Scientist: The target is an anti-sigma factor antagonist from Amycolatopsis: MATAETGFSLTVSDGARVVVTGELDLVTSPKLQEALAELVEAGTPAIEADLTGVTFFDSSALNVLLQTQKLVGEREVTLTISPSRQVRRVIDLTGVAEQFTLA

The starting nanobody, numbered sequentially along its chain, is: QVQLQESGGGLVQAGGSLRLSCAASGSTSIFEIMGWYRQAPGKQRELVAHSFLTGFTYYADSVKGRFTISRDNAKNTVYLQMNSLKPEDTAVYYCNALRLARDSDNGDYWGQGTQVTVSS

Predicted starting complex, target first:
């Protein structure tokens, strides 16, 4: 028997894609911030944030995305976000969807 | 039961200042995001500013440098200090408060709006 617990997972693949599953909150969002910032500082021209597996997304997580978008806008870097339904709902409710490239 | 009450709107000359306040009642919960939107006649409602519980603030480009959002969590109140007002800032200003809960009941609450009129 495998006990499934909703947990946080972050994976960086091919130096360009960050895949997150689980909850993005005050405890876990710094890990996303570090991963995205590292890709931006490395000069990665096209960064993908795959948040399709994210089950909870709060203001700390949205702050990370907004800060990363500002960072990429200061450089020749693009950020594309693949949202889960929860992530998309928060982005829409806060009125900032046009700040992002959403897949 | 959550109710948002705006105050501080009015008529002001261009270049003047106003301070809007919005107090939330009917809940002791702290909202993840409180903010201000505005709607001019014939236009879509647009975001003006957000105050995040984390301390982060976000401003629309059209108001950046002129408007300052702040919040007082003990009073469950958000403020918008509006300086260097222009006729283009004329709108109904709406307070918004957002609760982001794990139980999937995201709360999206709106005030009734307060008129701000900037005469040239």
């Amino acid at each position: 028997m495998a006990t499934a617990e909703t947990g946080f997972s972050l994976t960086v693949s091919d130096g360009a894609r960050v895949v997150v599953t689980g909850e993005l909150d005050l405890v876990t969002s710094p890990k996303l911030q570090e991963a995205l910032a590292e890709l931006v500082e490395a000069g990665t021209p096209a960064i993908e944030a795959d948040l399709t597996g994210v089950t909870f997304f709060d203001s700390s997580a949205l702050n990370v995305l907004l800060q990363t978008q500002k960072l990429v806008g200061e450089r020749e870097v693009t950020l594309t976000i693949s949202p889960s339904r929860q992530v998309r709902r928060v982005i829409d409710l806060t009125g900032v969807a046009e700040q992002f490239t959403l897949a | 039961q959550v109710q948002l009450q705006e105050s501080g709107g009015g008529l002001v000359q261009a270049g003047g200042s106003l301070r809007l306040s919005c107090a939330a009642s009917g809940s002791t919960s702290i909202f993840e995001i409180m903010g201000w939107y505005r709607q001019a006649p014939g236009k879509q409602r647009e975001l003006v500013a957000h105050s995040f519980l984390t301390g982060f603030t976000y401003y629309a480009d059209s108001v950046k440098g002129r408007f300052t959002i702040s919040r007082d969590n003990a009073k469950n109140t958000v403020y918008l200090q509006m300086n260097s007002l222009k006729p283009e800032d004329t709108a109904v200003y709406y307070c918004n408060a957002l609760r982001l809960a794990r139980d999937s009941d995201n709360g999206d609450y709106w005030g009734q709006g307060t008129q701000v009129t900037v005469s040239s």

Colleague: Every structure and binding outcome here comes from prediction rather than measurement.

Scientist: What happens with R102->S and N106->A in the binder's CDR3?

Colleague: The variant is predicted to bind worse, and its placement on the target is uncertain. R102 forms salt bridges with target E23 and D25 and lies against target F56, while N106 only grazes target Q86, R89 and L93. Serine cannot pair charges with those acids, which is the likelier cost.

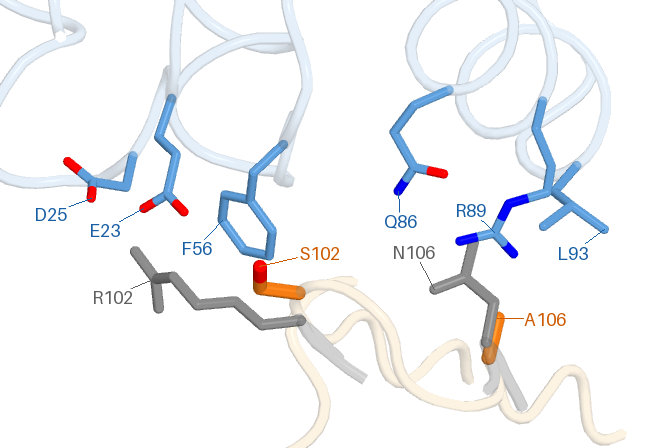
R102->S and N106->A near target E23, D25, F56 and R89, with old side chains gray, new ones orange and target residues blue. Each close-up shows one of several predicted models, with close polar atoms joined by dashes; the description keeps to bonds found in a majority of the models.

Scientist: And R102->S with Y58->V in CDR2?

Colleague: The predicted effect is strongly negative, with no reliable binding arrangement. Y58 rests on target L66, V96 and Q99 and hydrogen-bonds to Q99. Valine may be too short to cover that patch, compounding the loss of the arginine.

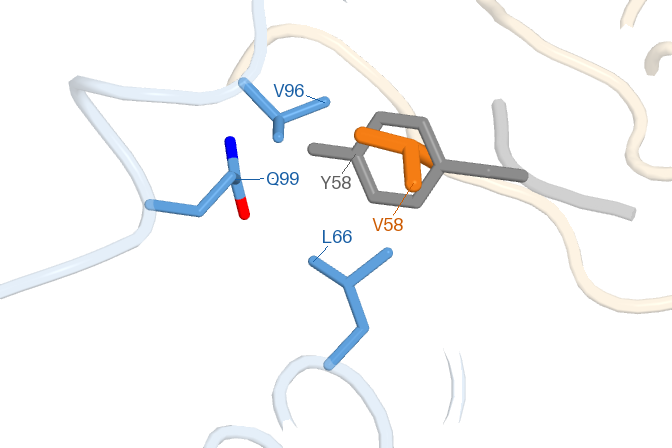
Y58->V beside target L66, V96 and Q99.

Scientist: How about L100->F and N106->D in CDR3?

Colleague: This variant is predicted to bind better and becomes the parent sequence. F100 meets target D58 and V90 as leucine did, but offers a broader surface. D106 turns a glancing contact into a salt bridge with target R89, and binder L98 gains contact with target T94. Either swap could be responsible.

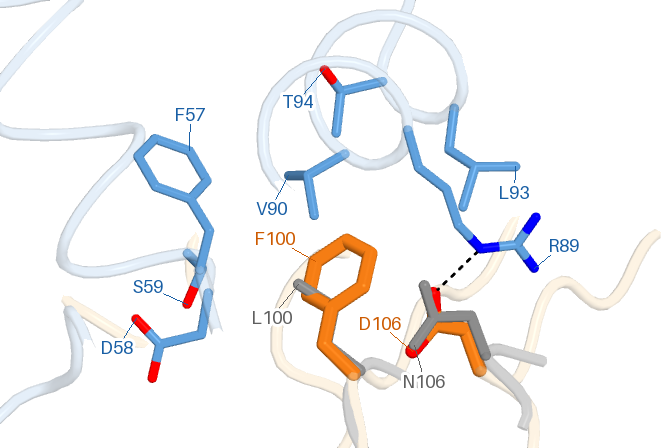
L100->F and N106->D near target D58, R89, V90 and L93.

Scientist: What about E32->N in CDR1 with F100->V?

Colleague: Predicted binding is much worse. E32 hydrogen-bonds to the backbone of target S59, despite sitting near the like-charged target D58, whereas N32 hardly reaches S59. V100 still meets target D58 and V90, but binder L98 loses target T94 and binder R102 no longer rests against target E23. The smaller valine may support the loop less well.

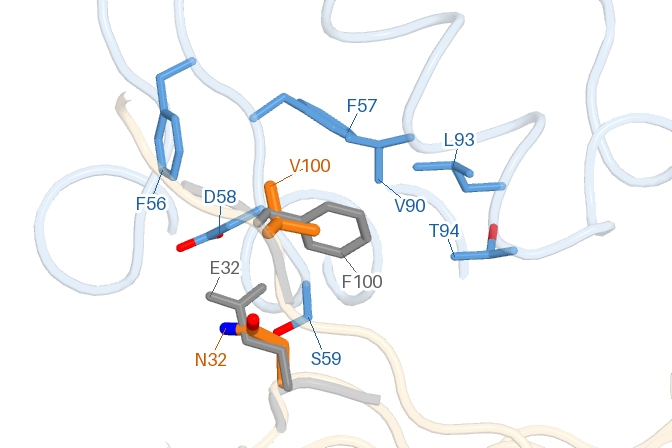
F100->V and E32->N near target D58, S59 and V90.

Scientist: Suppose E32->N comes with F56->K in CDR2?

Colleague: The predicted effect is heavily negative, and the complex is too uncertain to show new contacts. The binder's F56 lies against N63 and Q67 on a target helix. Lysine replaces that flat ring with a flexible, charged chain, probably a poor substitute, though the swap at 32 may contribute.

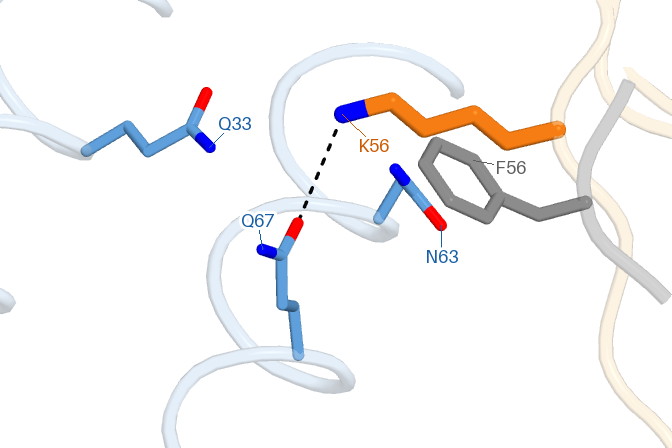
Binder F56->K near target N63 and Q67.

Scientist: What do I33->S in CDR1 and F52->E in CDR2 do?

Colleague: They are predicted to make binding far worse, leaving no dependable model of the complex. I33 touches target S59, and F52 spans target S59, L62, N63 and L66. The swaps shrink one hydrophobic side chain and charge the other, which probably leaves that helix poorly covered.

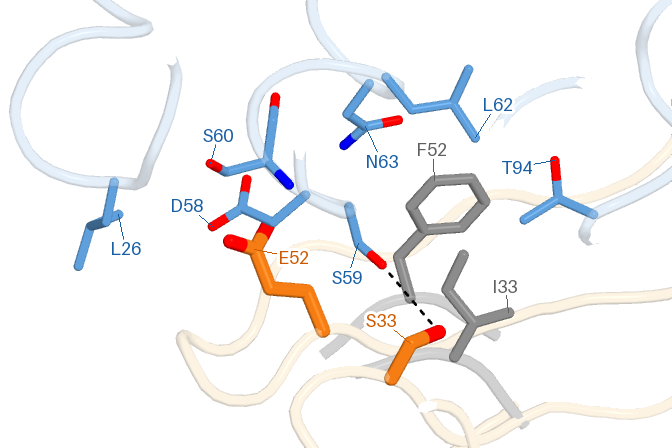
F52->E and I33->S around target S59, L62 and N63.

Scientist: And E32->R with I33->H?

Colleague: This pair is predicted to bind much worse, with no settled position on the target. Arginine might seem a natural partner for target D58, but both original residues sit close to target S59. Bulkier replacements may crowd that spot.

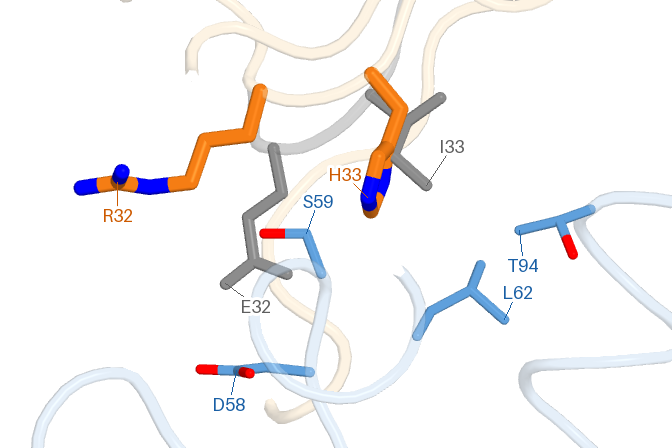
E32->R and I33->H near target D58 and S59.

Scientist: What comes of Y58->L with D108->V in CDR3?

Colleague: Predicted binding is about unchanged, so the parent sequence stays. L58 trades tyrosine's contacts with target V96 and Q99, including the hydrogen bond, for one with target L66. V108 leans on target L93 just as aspartate did. Both positions seem to tolerate a suitable hydrophobic residue, unless the effects cancel.

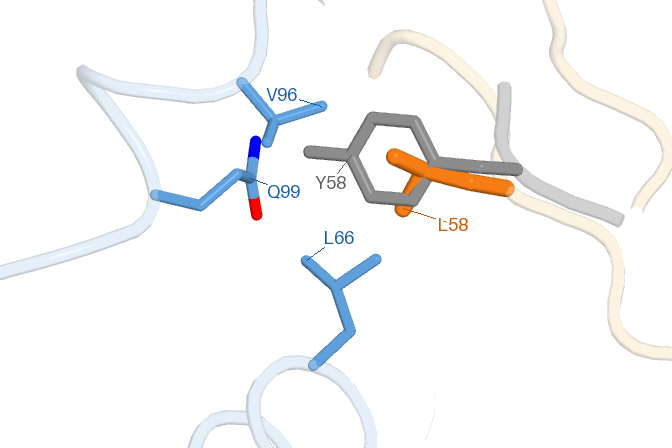
Y58->L beside target L66, V96 and Q99.

Scientist: How does the binder fare with F56->P and R102->V?

Colleague: It is predicted to bind far worse and cannot be placed with confidence. Proline removes the ring lying on target N63 and Q67 and constrains the CDR2 backbone. Valine has no charge to offer target E23 and D25.

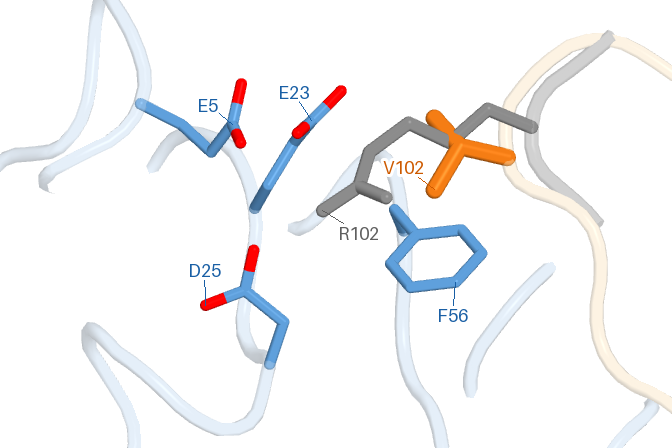
R102->V, laid onto the earlier design's pose, near target E23, D25 and F56.

Scientist: And F56->T with R102->L?

Colleague: The predicted effect is again strongly negative, with the arrangement unresolved. Threonine is kinder to a backbone than proline, but offers target N63 and Q67 little surface. Leucine could in principle touch target F56, yet it cannot replace the salt bridges.

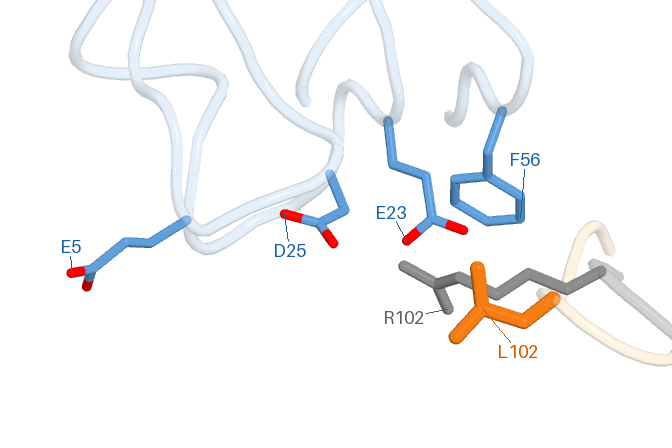
R102->L near target E23, D25 and F56.

Scientist: What about T54->D and Y58->F in CDR2?

Colleague: The predicted effect is positive, making this the new parent sequence. T54 only brushes target S60 and N63, whereas D54 hydrogen-bonds to N63, whose amide suits a carboxylate partner. F58 loses the hydrogen bond to target Q99 but covers target L66, V96 and Q99, so the hydroxyl looks dispensable. Binder E32 also regains a hydrogen bond to target S59. Neither swap can take the credit alone.

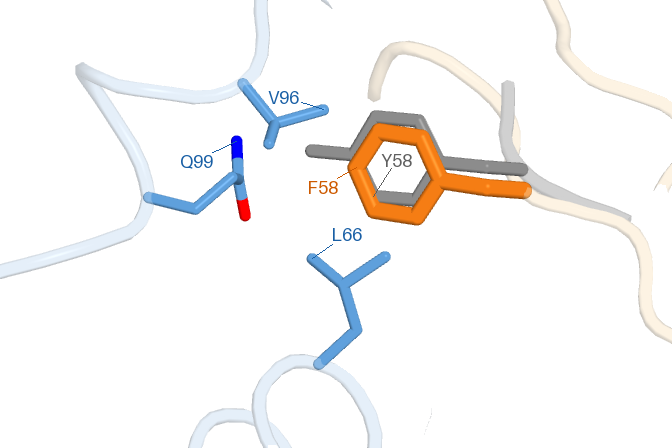
Y58->F beside target L66, V96 and Q99.

Scientist: What do A101->R and D103->Y in CDR3 bring?

Colleague: The variant is predicted to bind better, and both swaps carry forward. Position 101 only skims target F56 before and after, and 103 makes no lasting contact either way. Binder F100 gains contact with target S59, but the contacts don't really explain the result.

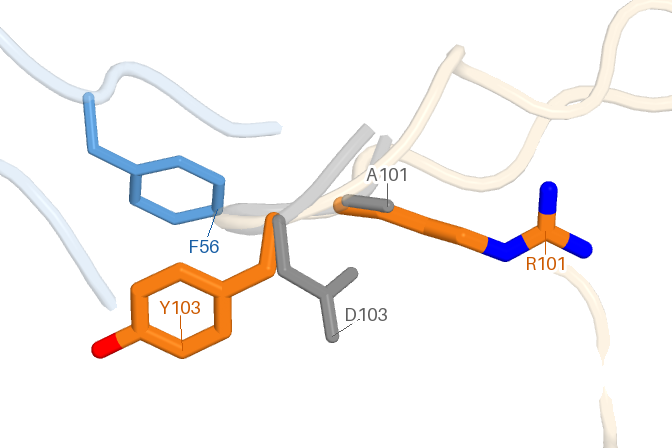
A101->R and D103->Y near target F56.

Scientist: How about I33->G with D108->E?

Colleague: Binding is predicted to be much worse, and no trustworthy complex emerges. Glycine removes the side chain touching target S59 and may loosen CDR1. Glutamate lengthens the acid beside target L93, which looks the milder change, though their effects can't be separated.

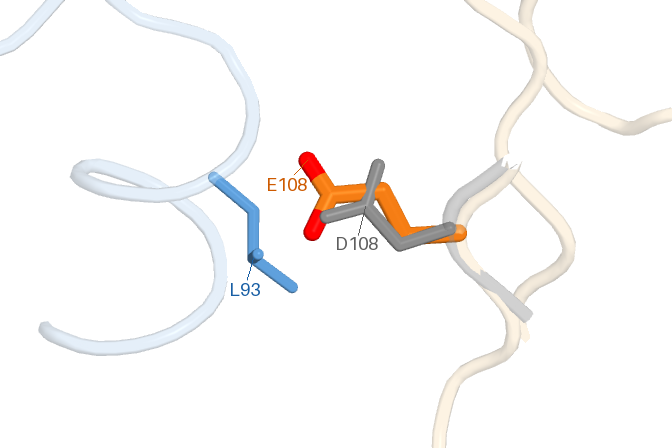
D108->E, laid onto the earlier design's pose, beside target L93.

Scientist: And R101->F with R102->W?

Colleague: The predicted effect is large and negative. F101 has no stable contact. W102 still rests on target F56 but loses the salt bridges to target E23 and D25, and binder E32 loses its hydrogen bonds to target S59. Covering the target's ring is apparently not enough without the positive charge.

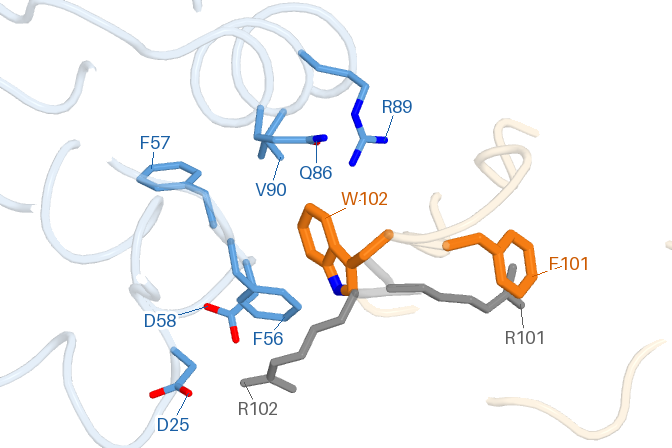
R102->W and R101->F near target D25, F56 and D58.

Scientist: What happens with F100->E and D108->T?

Colleague: This variant is predicted to bind far worse. F100 covers target F56, D58, S59 and V90. E100 hydrogen-bonds to S59, which binder E32 stops doing, but it gives up F56 and V90 and puts a negative charge beside D58. T108 keeps its contact with target L93 and adds a hydrogen bond to that backbone. New hydrogen bonds seem unable to offset repulsion and lost hydrophobic contact.

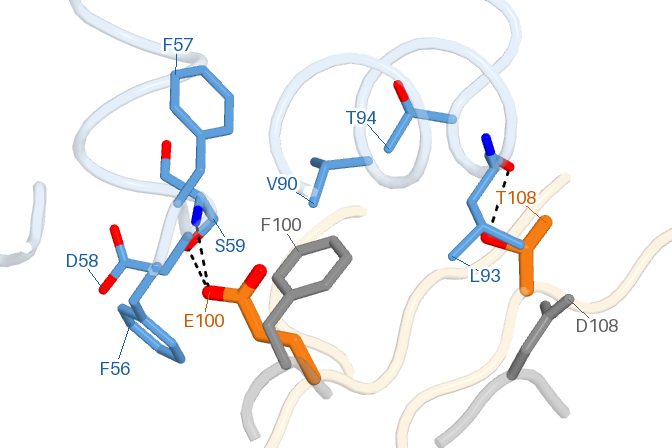
F100->E and D108->T near target F56, D58, S59, V90 and L93.

Scientist: And E32->L with R102->I?

Colleague: Predicted binding is much worse, and the binder's position is in doubt. Leucine cannot make glutamate's hydrogen bonds to target S59, and isoleucine cannot pair with target E23 and D25. The missing arginine is a suspect, as in the other variants that replace it.

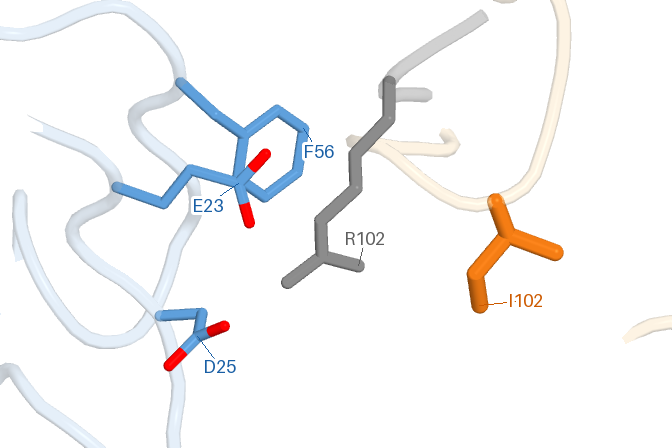
R102->I, laid onto the earlier design's pose, near target E23, D25 and F56.

Scientist: What about E32->D with R99->L in CDR3?

Colleague: The predicted effect is positive, and this becomes the parent sequence. The shorter D32 only grazes target S59, giving up its hydrogen bonds but also the close approach to the like-charged target D58. Easing that repulsion may help, although N32 removed it too, in variants that fared poorly. Position 99 has no consistent contact as either residue, so the cause remains open.

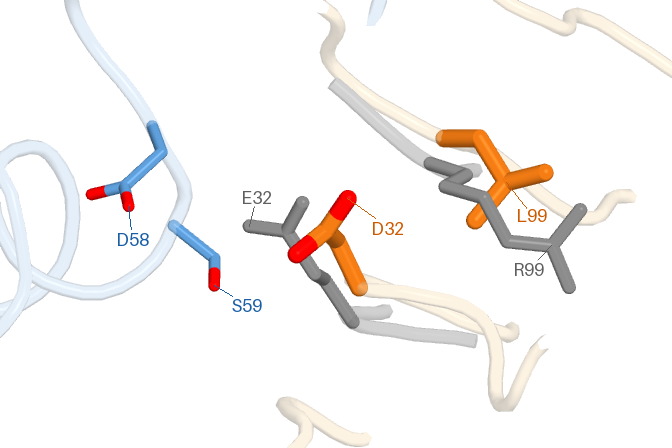
E32->D and R99->L near target D58 and S59.

Scientist: And F52->N with D106->S?

Colleague: That variant is predicted to bind worse, so the parent sequence stands. N52 keeps target S59 but loses target L62 and N63, and binder D54 loses its hydrogen bond to N63. S106 gives up the salt bridge with target R89 and scarcely reaches target L93. New contacts from binder I33 to target T94 and binder L47 to target G95 apparently don't compensate.

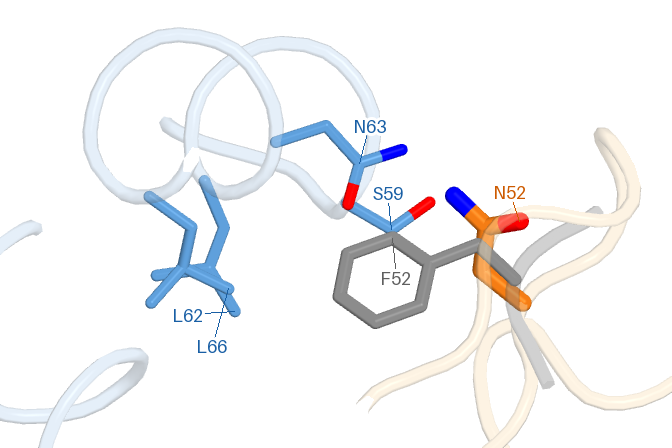
F52->N beside target S59, L62, N63 and L66.

Scientist: Which design comes out best overall?

Colleague: The one carrying E32->D, T54->D, Y58->F, R99->L, L100->F, A101->R, D103->Y and N106->D. It is predicted to bind far better than the start, with a confidently modelled interface. Its sequence is: QVQLQESGGGLVQAGGSLRLSCAASGSTSIFDIMGWYRQAPGKQRELVAHSFLDGFTFYADSVKGRFTISRDNAKNTVYLQMNSLKPEDTAVYYCNALLFRRYSDDGDYWGQGTQVTVSS

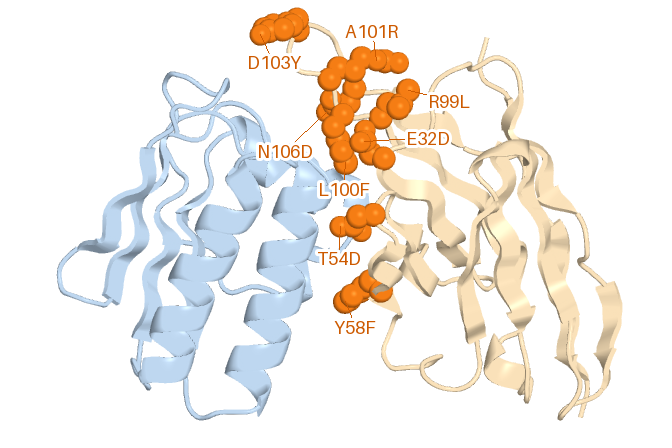
The final complex, with the target pale blue, the binder pale orange and side chains that differ from the start as orange spheres.

Scientist: So what does this target want from a binder?

Colleague: The predictions favor hydrophobic cover with matched charges around it, though paired swaps leave individual contributions inferred. In CDR2, they favor aromatic rings at binder 52 and 56 along the target helix running from S59 to Q67, and phenylalanine at 58 over target L66, V96 and Q99. Binder I33 covers target S59, L98 covers target L93 and T94, and F100 spans target F56, D58, S59 and V90.

Among polar contacts, they favor arginine at binder 102 for target E23 and D25, aspartate at 106 for target R89, and aspartate at 54 for target N63. Binder Y37 and H50 hydrogen-bond to the target backbone around L93 and T94, but no variant tests them. A short acid is accommodated at binder 32, and either aspartate or valine at 108.

The predictions argue against replacing binder R102, shrinking or charging the rings at 52, 56 and 100, swapping I33 for glycine or a polar residue, and pushing a negative charge against target D58.